# A helical minibinder against the acetolactate synthase small subunit

The starting design is a 66-residue minibinder that lays two helices against the small subunit of bacterial acetolactate synthase.

Target sequence: MSEKLKYTIIVFTENETGMLSRVVSVFTRRHINVESLTTSKSSMKGIYRFTIVVRVTRDMVEKLVAQLEKQIDVVKAFYYEPDEIVYQEVALYKVPTHIFANSNKVETLIRQHNAKVLMIEPEYIVIEKTGHEHETEALLEELTNIGIYEFVRSGRIAIVKPMERLNKYLASLEEQVNTNGTGH

Starting binder sequence: SDLEDLGELFQLIAGQKDAEKAKEIIKIIAKGRAENSDDPELIKEINKLADSYLKLVEEEEKRRNQ

Here is the predicted structure of the unmutated complex.
Amino acid sequence: MSEKLKYTIIVFTENETGMLSRVVSVFTRRHINVESLTTSKSSMKGIYRFTIVVRVTRDMVEKLVAQLEKQIDVVKAFYYEPDEIVYQEVALYKVPTHIFANSNKVETLIRQHNAKVLMIEPEYIVIEKTGHEHETEALLEELTNIGIYEFVRSGRIAIVKPMERLNKYLASLEEQVNTNGTGH
Amino acid sequence: SDLEDLGELFQLIAGQKDAEKAKEIIKIIAKGRAENSDDPELIKEINKLADSYLKLVEEEEKRRNQ
């Protein structure tokens, strides 16, 4: 049995309506926990992007990608290991303003974690940290010890390191769109 | 230092658009820092620093309203 690794799956689709349900169904039917899901418009007009994080074996991620590509309106799907991508999440921490009044401990933590103050109100301060999950969790642990009202994190966003595969595929995709567009 | 950290925090607060909220927050933090210190010279410096930024917030508000 192969080791489970954290994979990032990137899915390109032509249609947004209903595609979230269809994409998610590929994972839920196999009882696979999706650790993160992010959806947005892609850089190509009419093409949408899903970024999905799972912890599975290589055999399983290959099956998942193959199944995703069989879905109607899925143009292409890819999987990547962590060293093939540059990735981040954004975390927000809502803390009581009075903990800043008591000492400089929070300023010290913000500096140590390369975080920043995003918003200040008389009752609370919002801190922002961009990084990997273990980095945002490390700050969360420290702020929990001092006082925290609320913590939220985004889904993963990721950019692919290898250029040749993506460029070749995108060029192929642009050829398909131009051919279809000129046919009408 | 604590005073440098406080100055950086006040600078961020003073840059906010709502001048009345900015002044309120500076006062809250300065009062808390002074009350949690036993050093009379540090308390004096905290209050001096806060007064400087309160003035800055008021001057920026006057400039924006002109």
């Amino acid at each position: 049995m192969s080791e489970k690794l954290k994979y990032t799956i990137i899915v390109f689709t032509e249609n947004e309506t209903g595609m979230l349900s269809r994409v998610v169904s590929v994972f839920t039917r196999r009882h696979i926990n999706v650790e993160s899901l992010t959806t947005s418009k892609s850089s190509m007009k009419g093409i949408y992007r899903f970024t999905i994080v799972v912890r599975v074996t290589r055999d399983m991620v290959e099956k998942l990608v193959a199944q995703l590509e069989k879905q109607i309106d899925v143009v292409k799907a890819f999987y990547y290991e962590p060293d093939e991508i540059v990735y981040q999440e954004v975390a927000l921490y809502k803390v009581p303003t009075h903990i800043f009044a008591n000492s400089n401990k929070v300023e010290t933590l913000i500096r140590q974690h390369n975080a920043k103050v995003l918003m200040i109100e008389p009752e609370y301060i919002v801190i922002e940290k961009t990084g990997h999950e273990h980095e945002t969790e490390a700050l969360l642990e420290e702020l929990t010890n001092i006082g925290i009202y609320e913590f939220v994190r985004s889904g993963r966003i990721a950019i692919v390191k290898p250029m040749e595969r993506l460029n070749k595929y995108l060029a192929s995709l642009e050829e398909q769109v131009n051919t279809n567009g000129t046919g009408h | 230092s604590d005073l440098e950290d406080l100055g950086e925090l006040f600078q961020l607060i003073a840059g906010q658009k709502d001048a009345e909220k900015a002044k309120e927050i500076i006062k809250i933090i300065a009062k808390g820092r002074a009350e949690n210190s036993d050093d009379p010279e540090l308390i004096k410096e905290i209050n001096k620093l806060a007064d400087s930024y309160l003035k800055l917030v008021e001057e920026e508000e006057k400039r924006r309203n002109q």

The binder's first helix runs from the target's polar N104, E107 and R111 past F100 to the strand residues V117 and I120. Its second helix reaches from target I120, E121 and P122 back to the stretch around A101. All structures here are computed, and every effect on binding is an estimate that has not been tested by experiment. Each mutant is compared with the parent sequence, the best design up to that point.

## The second helix and the target backbone around A101

N36T alters a binder asparagine that only grazes target A101 and N102. The mutant is predicted to bind worse. T36 rests against N102 and hydrogen-bonds to its backbone, so the contacts do not explain the loss.

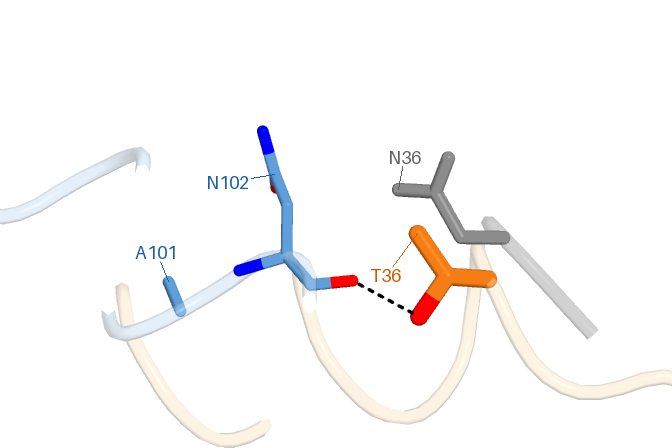
N36T beside target A101 and N102, with the old side chain in gray, the new one in orange and target residues in blue. Here and below, any dashes link polar atoms that lie close in one sampled model; only those that persist from model to model count as bonds in the text.

R33S replaces an arginine that hydrogen-bonds to the target backbone at F100 and S103, lies against A101, S103 and N104, and forms a salt bridge with E107. Its own backbone also bonds to that of A101. Predicted binding is greatly reduced, and the binder has no reliable placement. Serine is probably too short to span these partners, and it has no charge to offer E107.

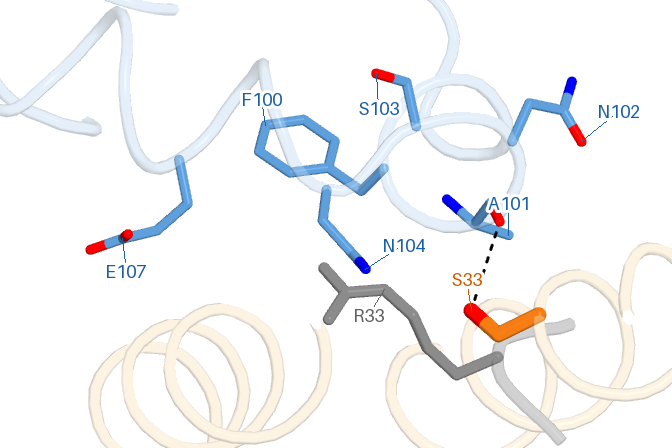
R33S with target F100 through N104 and E107.

G32Y+N36L changes the binder's G32, which brushes target A101, and N36, which brushes A101 and N102. This is a far poorer predicted binder, with no dependable bound structure. Tyrosine may not fit where glycine sits, but its effect cannot be separated from that of leucine.

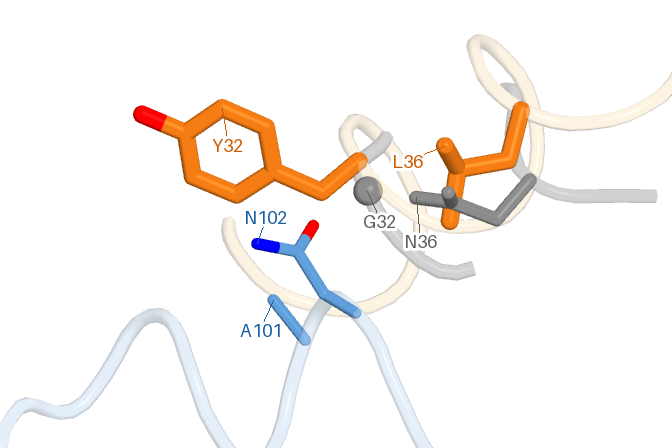
G32Y+N36L next to target A101 and N102.

## Around I120 and the target strands

Q16I falls in a binder loop, where glutamine makes only glancing contact with target I120. Predicted binding is improved, and the mutant becomes the parent sequence. I16 now packs against I120, while binder L12 loses that contact and binder D5 settles against target N104. A branched hydrocarbon probably covers the nonpolar I120 better than an amide does.

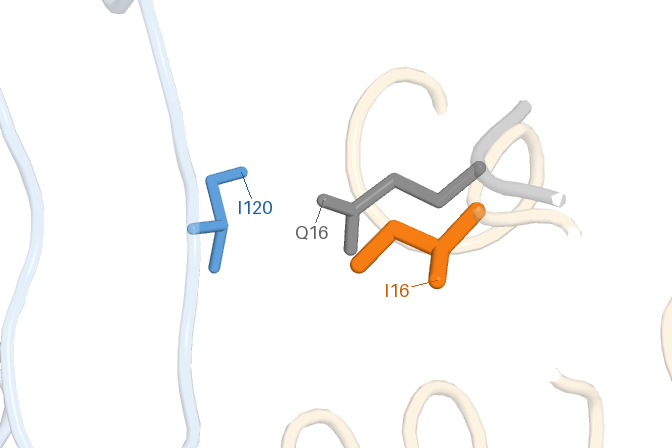
Q16I beside target I120.

I13A+R33K shortens a binder isoleucine that rests on target I120 and swaps out the arginine that engages E107 and the backbone around A101. The mutant is expected to be a much weaker binder, and its position on the target is uncertain. Lysine keeps the charge but lacks arginine's broad hydrogen-bonding group, and alanine offers little nonpolar surface. Either loss could be responsible.

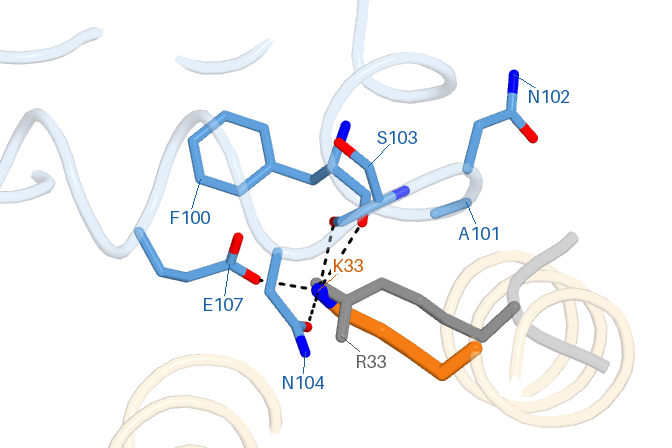
R33K with target F100 through N104 and E107.

D2Q+I13Y alters the binder's D2, which hydrogen-bonds to target N104, together with I13 on target I120. Predicted binding falls sharply, and no convincing complex emerges. Tyrosine may crowd the space beside I120, although the change at position 2 could also contribute.

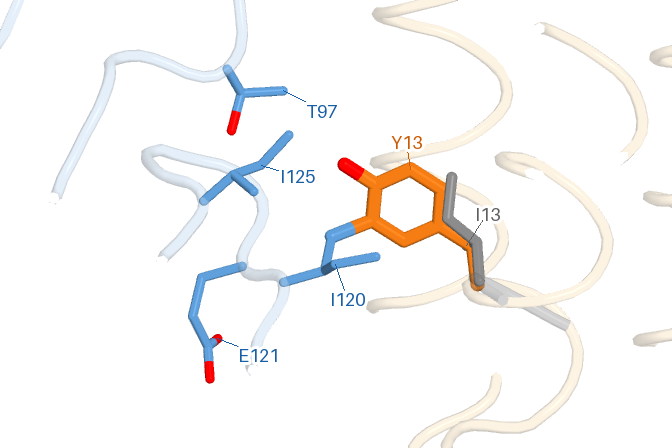
I13Y among target T97, I120, E121 and I125.

L12I exchanges a first-helix leucine, packed against target V117, for its isomer. The result is a poorer predicted binder. I12 keeps V117 and also reaches I120, so lost contact is not the explanation. Isoleucine's weaker preference for helices may play a part.

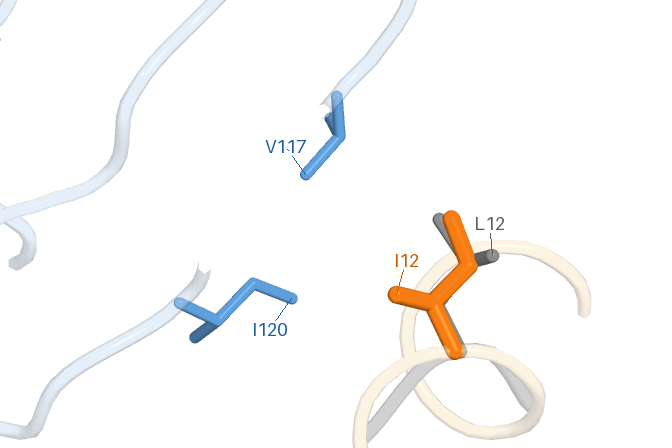
L12I facing target V117 and I120.

I25K+G32N changes two second-helix residues: I25 lies across target I120, E121 and P122, and G32 skims A101. The mutant is predicted to bind far worse and cannot be placed with confidence. Burying a lysine charge or adding bulk at the glycine could each be costly, and the pair does not distinguish them.

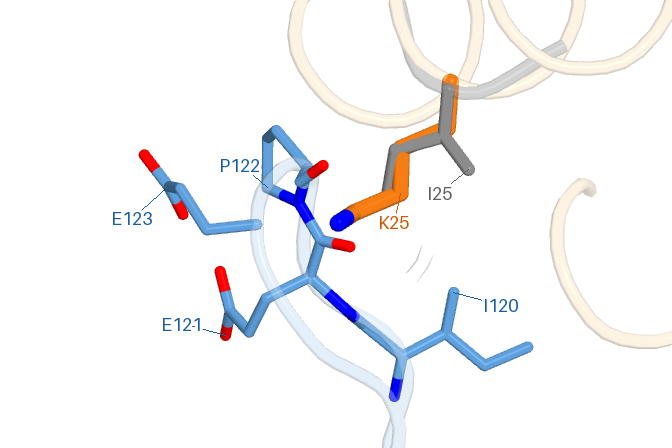
I25K with target I120, E121, P122 and E123.

L12Q puts an amide in place of the leucine on target V117. This mutant is predicted to bind better, so L12Q joins Q16I in the parent sequence. Q12 lies against target K116 and V117 and hydrogen-bonds to the V117 backbone. Elsewhere, binder D5 leaves target N104 to bond with T108 and pack against T108 and R111, while binder E24 loses target P122. Glutamine plausibly satisfies an exposed backbone group of the strand, though the shift at D5 may matter too.

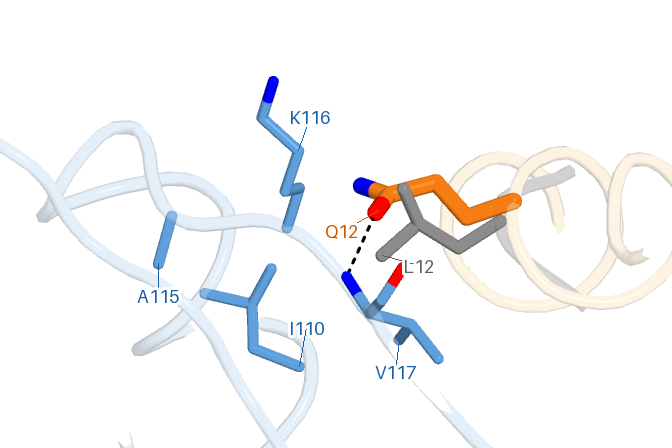
L12Q near target I110, A115, K116 and V117.

Q12R replaces that glutamine, with its hold on target K116 and V117, by a longer, charged side chain. Predicted binding is reduced. R12 bonds instead to the backbone of target L118 and leans on I120. Binder D5 returns to N104, giving up its new contacts with T108 and R111, and E24 regains P122. A backbone bond alone is apparently not enough, and glutamine's reach may suit this strand better.

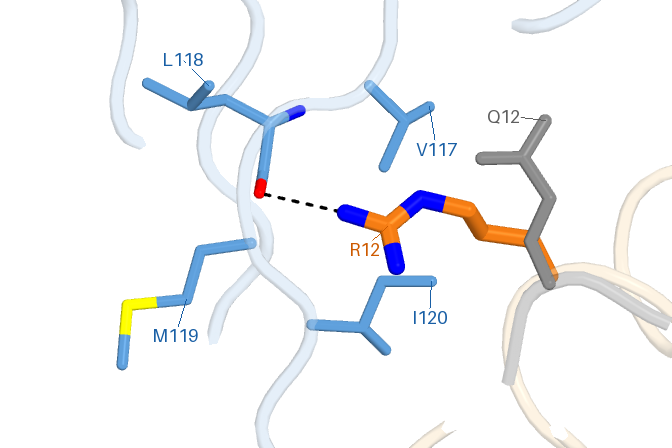
Q12R along target V117, L118, M119 and I120.

## The charged edges at R111 and E121

D2W+D5S removes two binder carboxylates. D2 hydrogen-bonds to target N104, while D5 sits against E107, T108 and R111, bonding to T108 and forming a salt bridge with R111. The mutant is expected to be a weaker binder. W2 rests on N104, S5 scarcely reaches its neighbors, and binder E8 takes up a salt bridge with R111. That substitute may not repay the loss of D5's interactions, though tryptophan could share the blame.

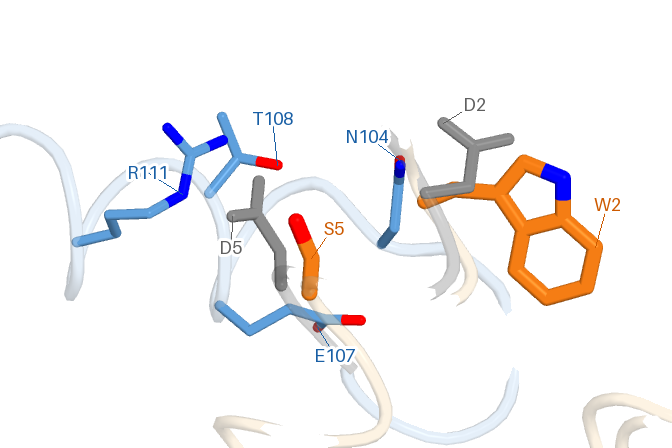
D2W+D5S with target N104, E107, T108 and R111.

L6E+K21F alters the binder's L6, in marginal contact with target E107, and K21, which lies along target I120 and E121 and pairs with the latter's charge. It is a much poorer predicted binder, for which no trustworthy arrangement is found. Repulsion between E6 and E107 and loss of the E121 salt bridge are both plausible causes.

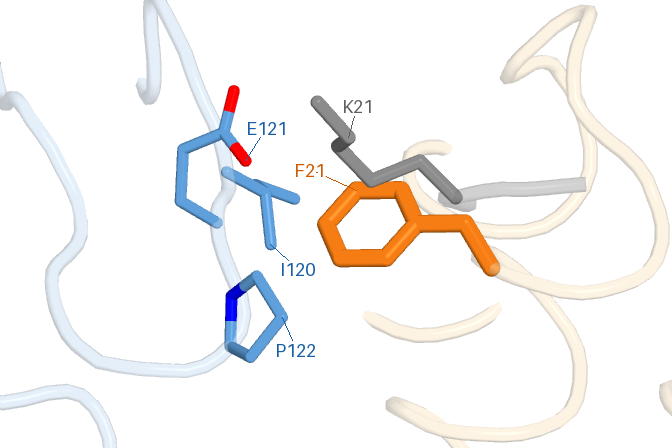
K21F beside target I120, E121 and P122.

D5H+E8Y replaces the aspartate that bonds to target T108 and R111, along with a glutamate at the fringe of R111. The pair is predicted to bind worse. H5 packs against T108 and R111, Y8 also meets R111, and binder E4 gains a backbone-mediated hydrogen bond with it. The salt bridge and the T108 bond are gone, which suggests that packing around this arginine does not replace charge pairing.

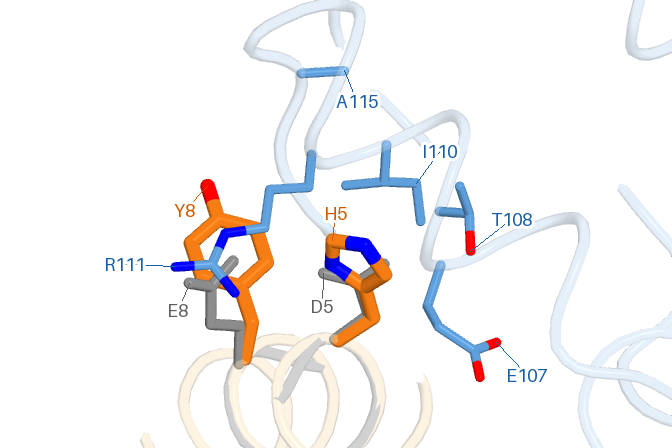
D5H+E8Y near target E107, T108 and R111.

## The nonpolar center and the rim at N104

I29G strips the side chain from a second-helix residue that rests on target F100. Predicted binding is greatly reduced, leaving the bound geometry unresolved. Glycine probably opens a gap beside the aromatic ring and may also loosen the helix that carries R33.

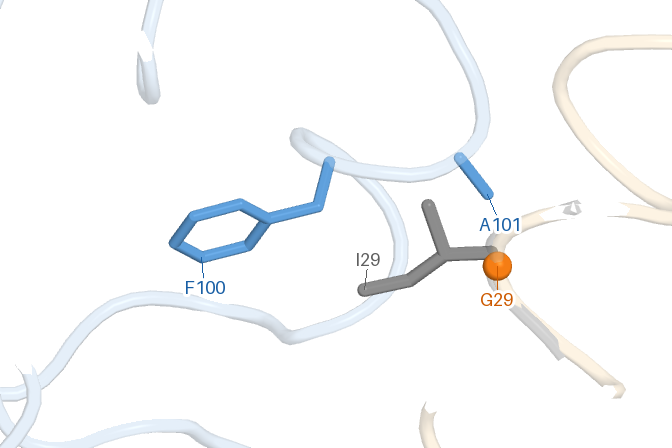
I29G opposite target F100 and A101.

D2E+I25V lengthens the aspartate that hydrogen-bonds to target N104 and trims the isoleucine lying across I120, E121 and P122. The mutant is a better predicted binder, and both mutations are kept. E2 packs against N104 without the hydrogen bond. V25 retains I120 and E121, while binder E24 takes over the contact with P122, and D5 no longer packs against T108 but still bonds to it. The smaller valine may let the helix seat more comfortably, but neither mutation can be credited alone.

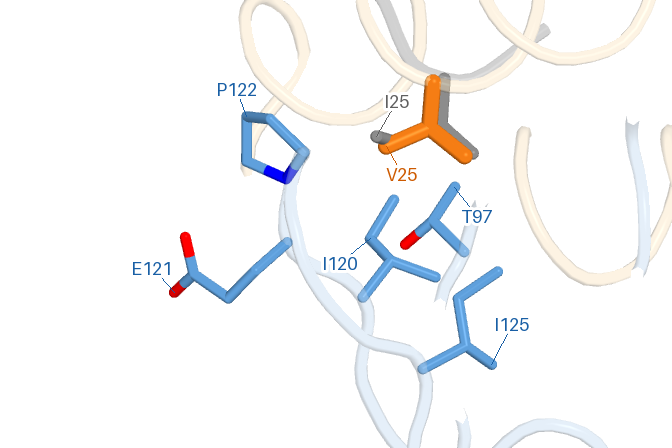
I25V among target T97, I120, E121, P122 and I125.

## The interface as a whole

The best design carries D2E+L12Q+Q16I+I25V. It is predicted to bind far better than the starting design, and its interface is modeled with confidence.

Final binder sequence: SELEDLGELFQQIAGIKDAEKAKEVIKIIAKGRAENSDDPELIKEINKLADSYLKLVEEEEKRRNQ

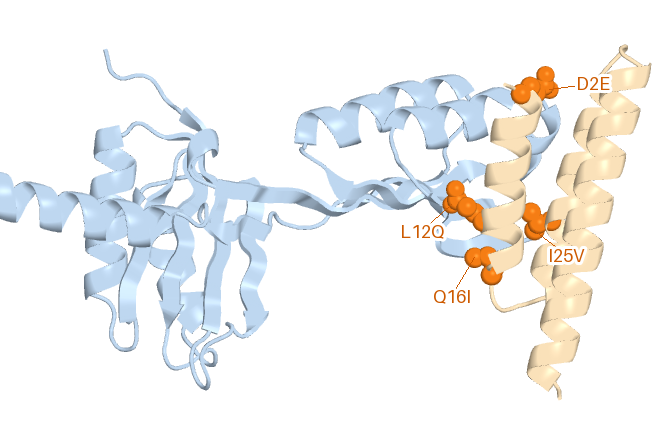
The final complex, with the target in pale blue, the binder in pale orange and side chains that differ from the start as orange spheres.

The predictions favor an aliphatic center: binder L9 and I29 against target F100, I13, I16 and V25 around target I120, and I28 on P122. Single mutations support a substantial nonpolar side chain at positions 16 and 29.

Around that center, they favor polar side chains that reach the target backbone, namely arginine at binder position 33 for F100 and S103, and glutamine at 12 for V117. Opposite charges complete the modeled interface, with binder R33 on target E107, D5 on R111 and K21 on E121, although the last two binder residues are varied only in double mutants.

The predictions argue against cutting back R33 or I29, against isoleucine or arginine at 12, and against threonine at 36. With less certainty, because the mutations come in pairs, they also disfavor added bulk at G32, alanine or tyrosine at 13, lysine at 25 and an acid at 6. Extra contacts alone do not ensure better predicted binding to this target.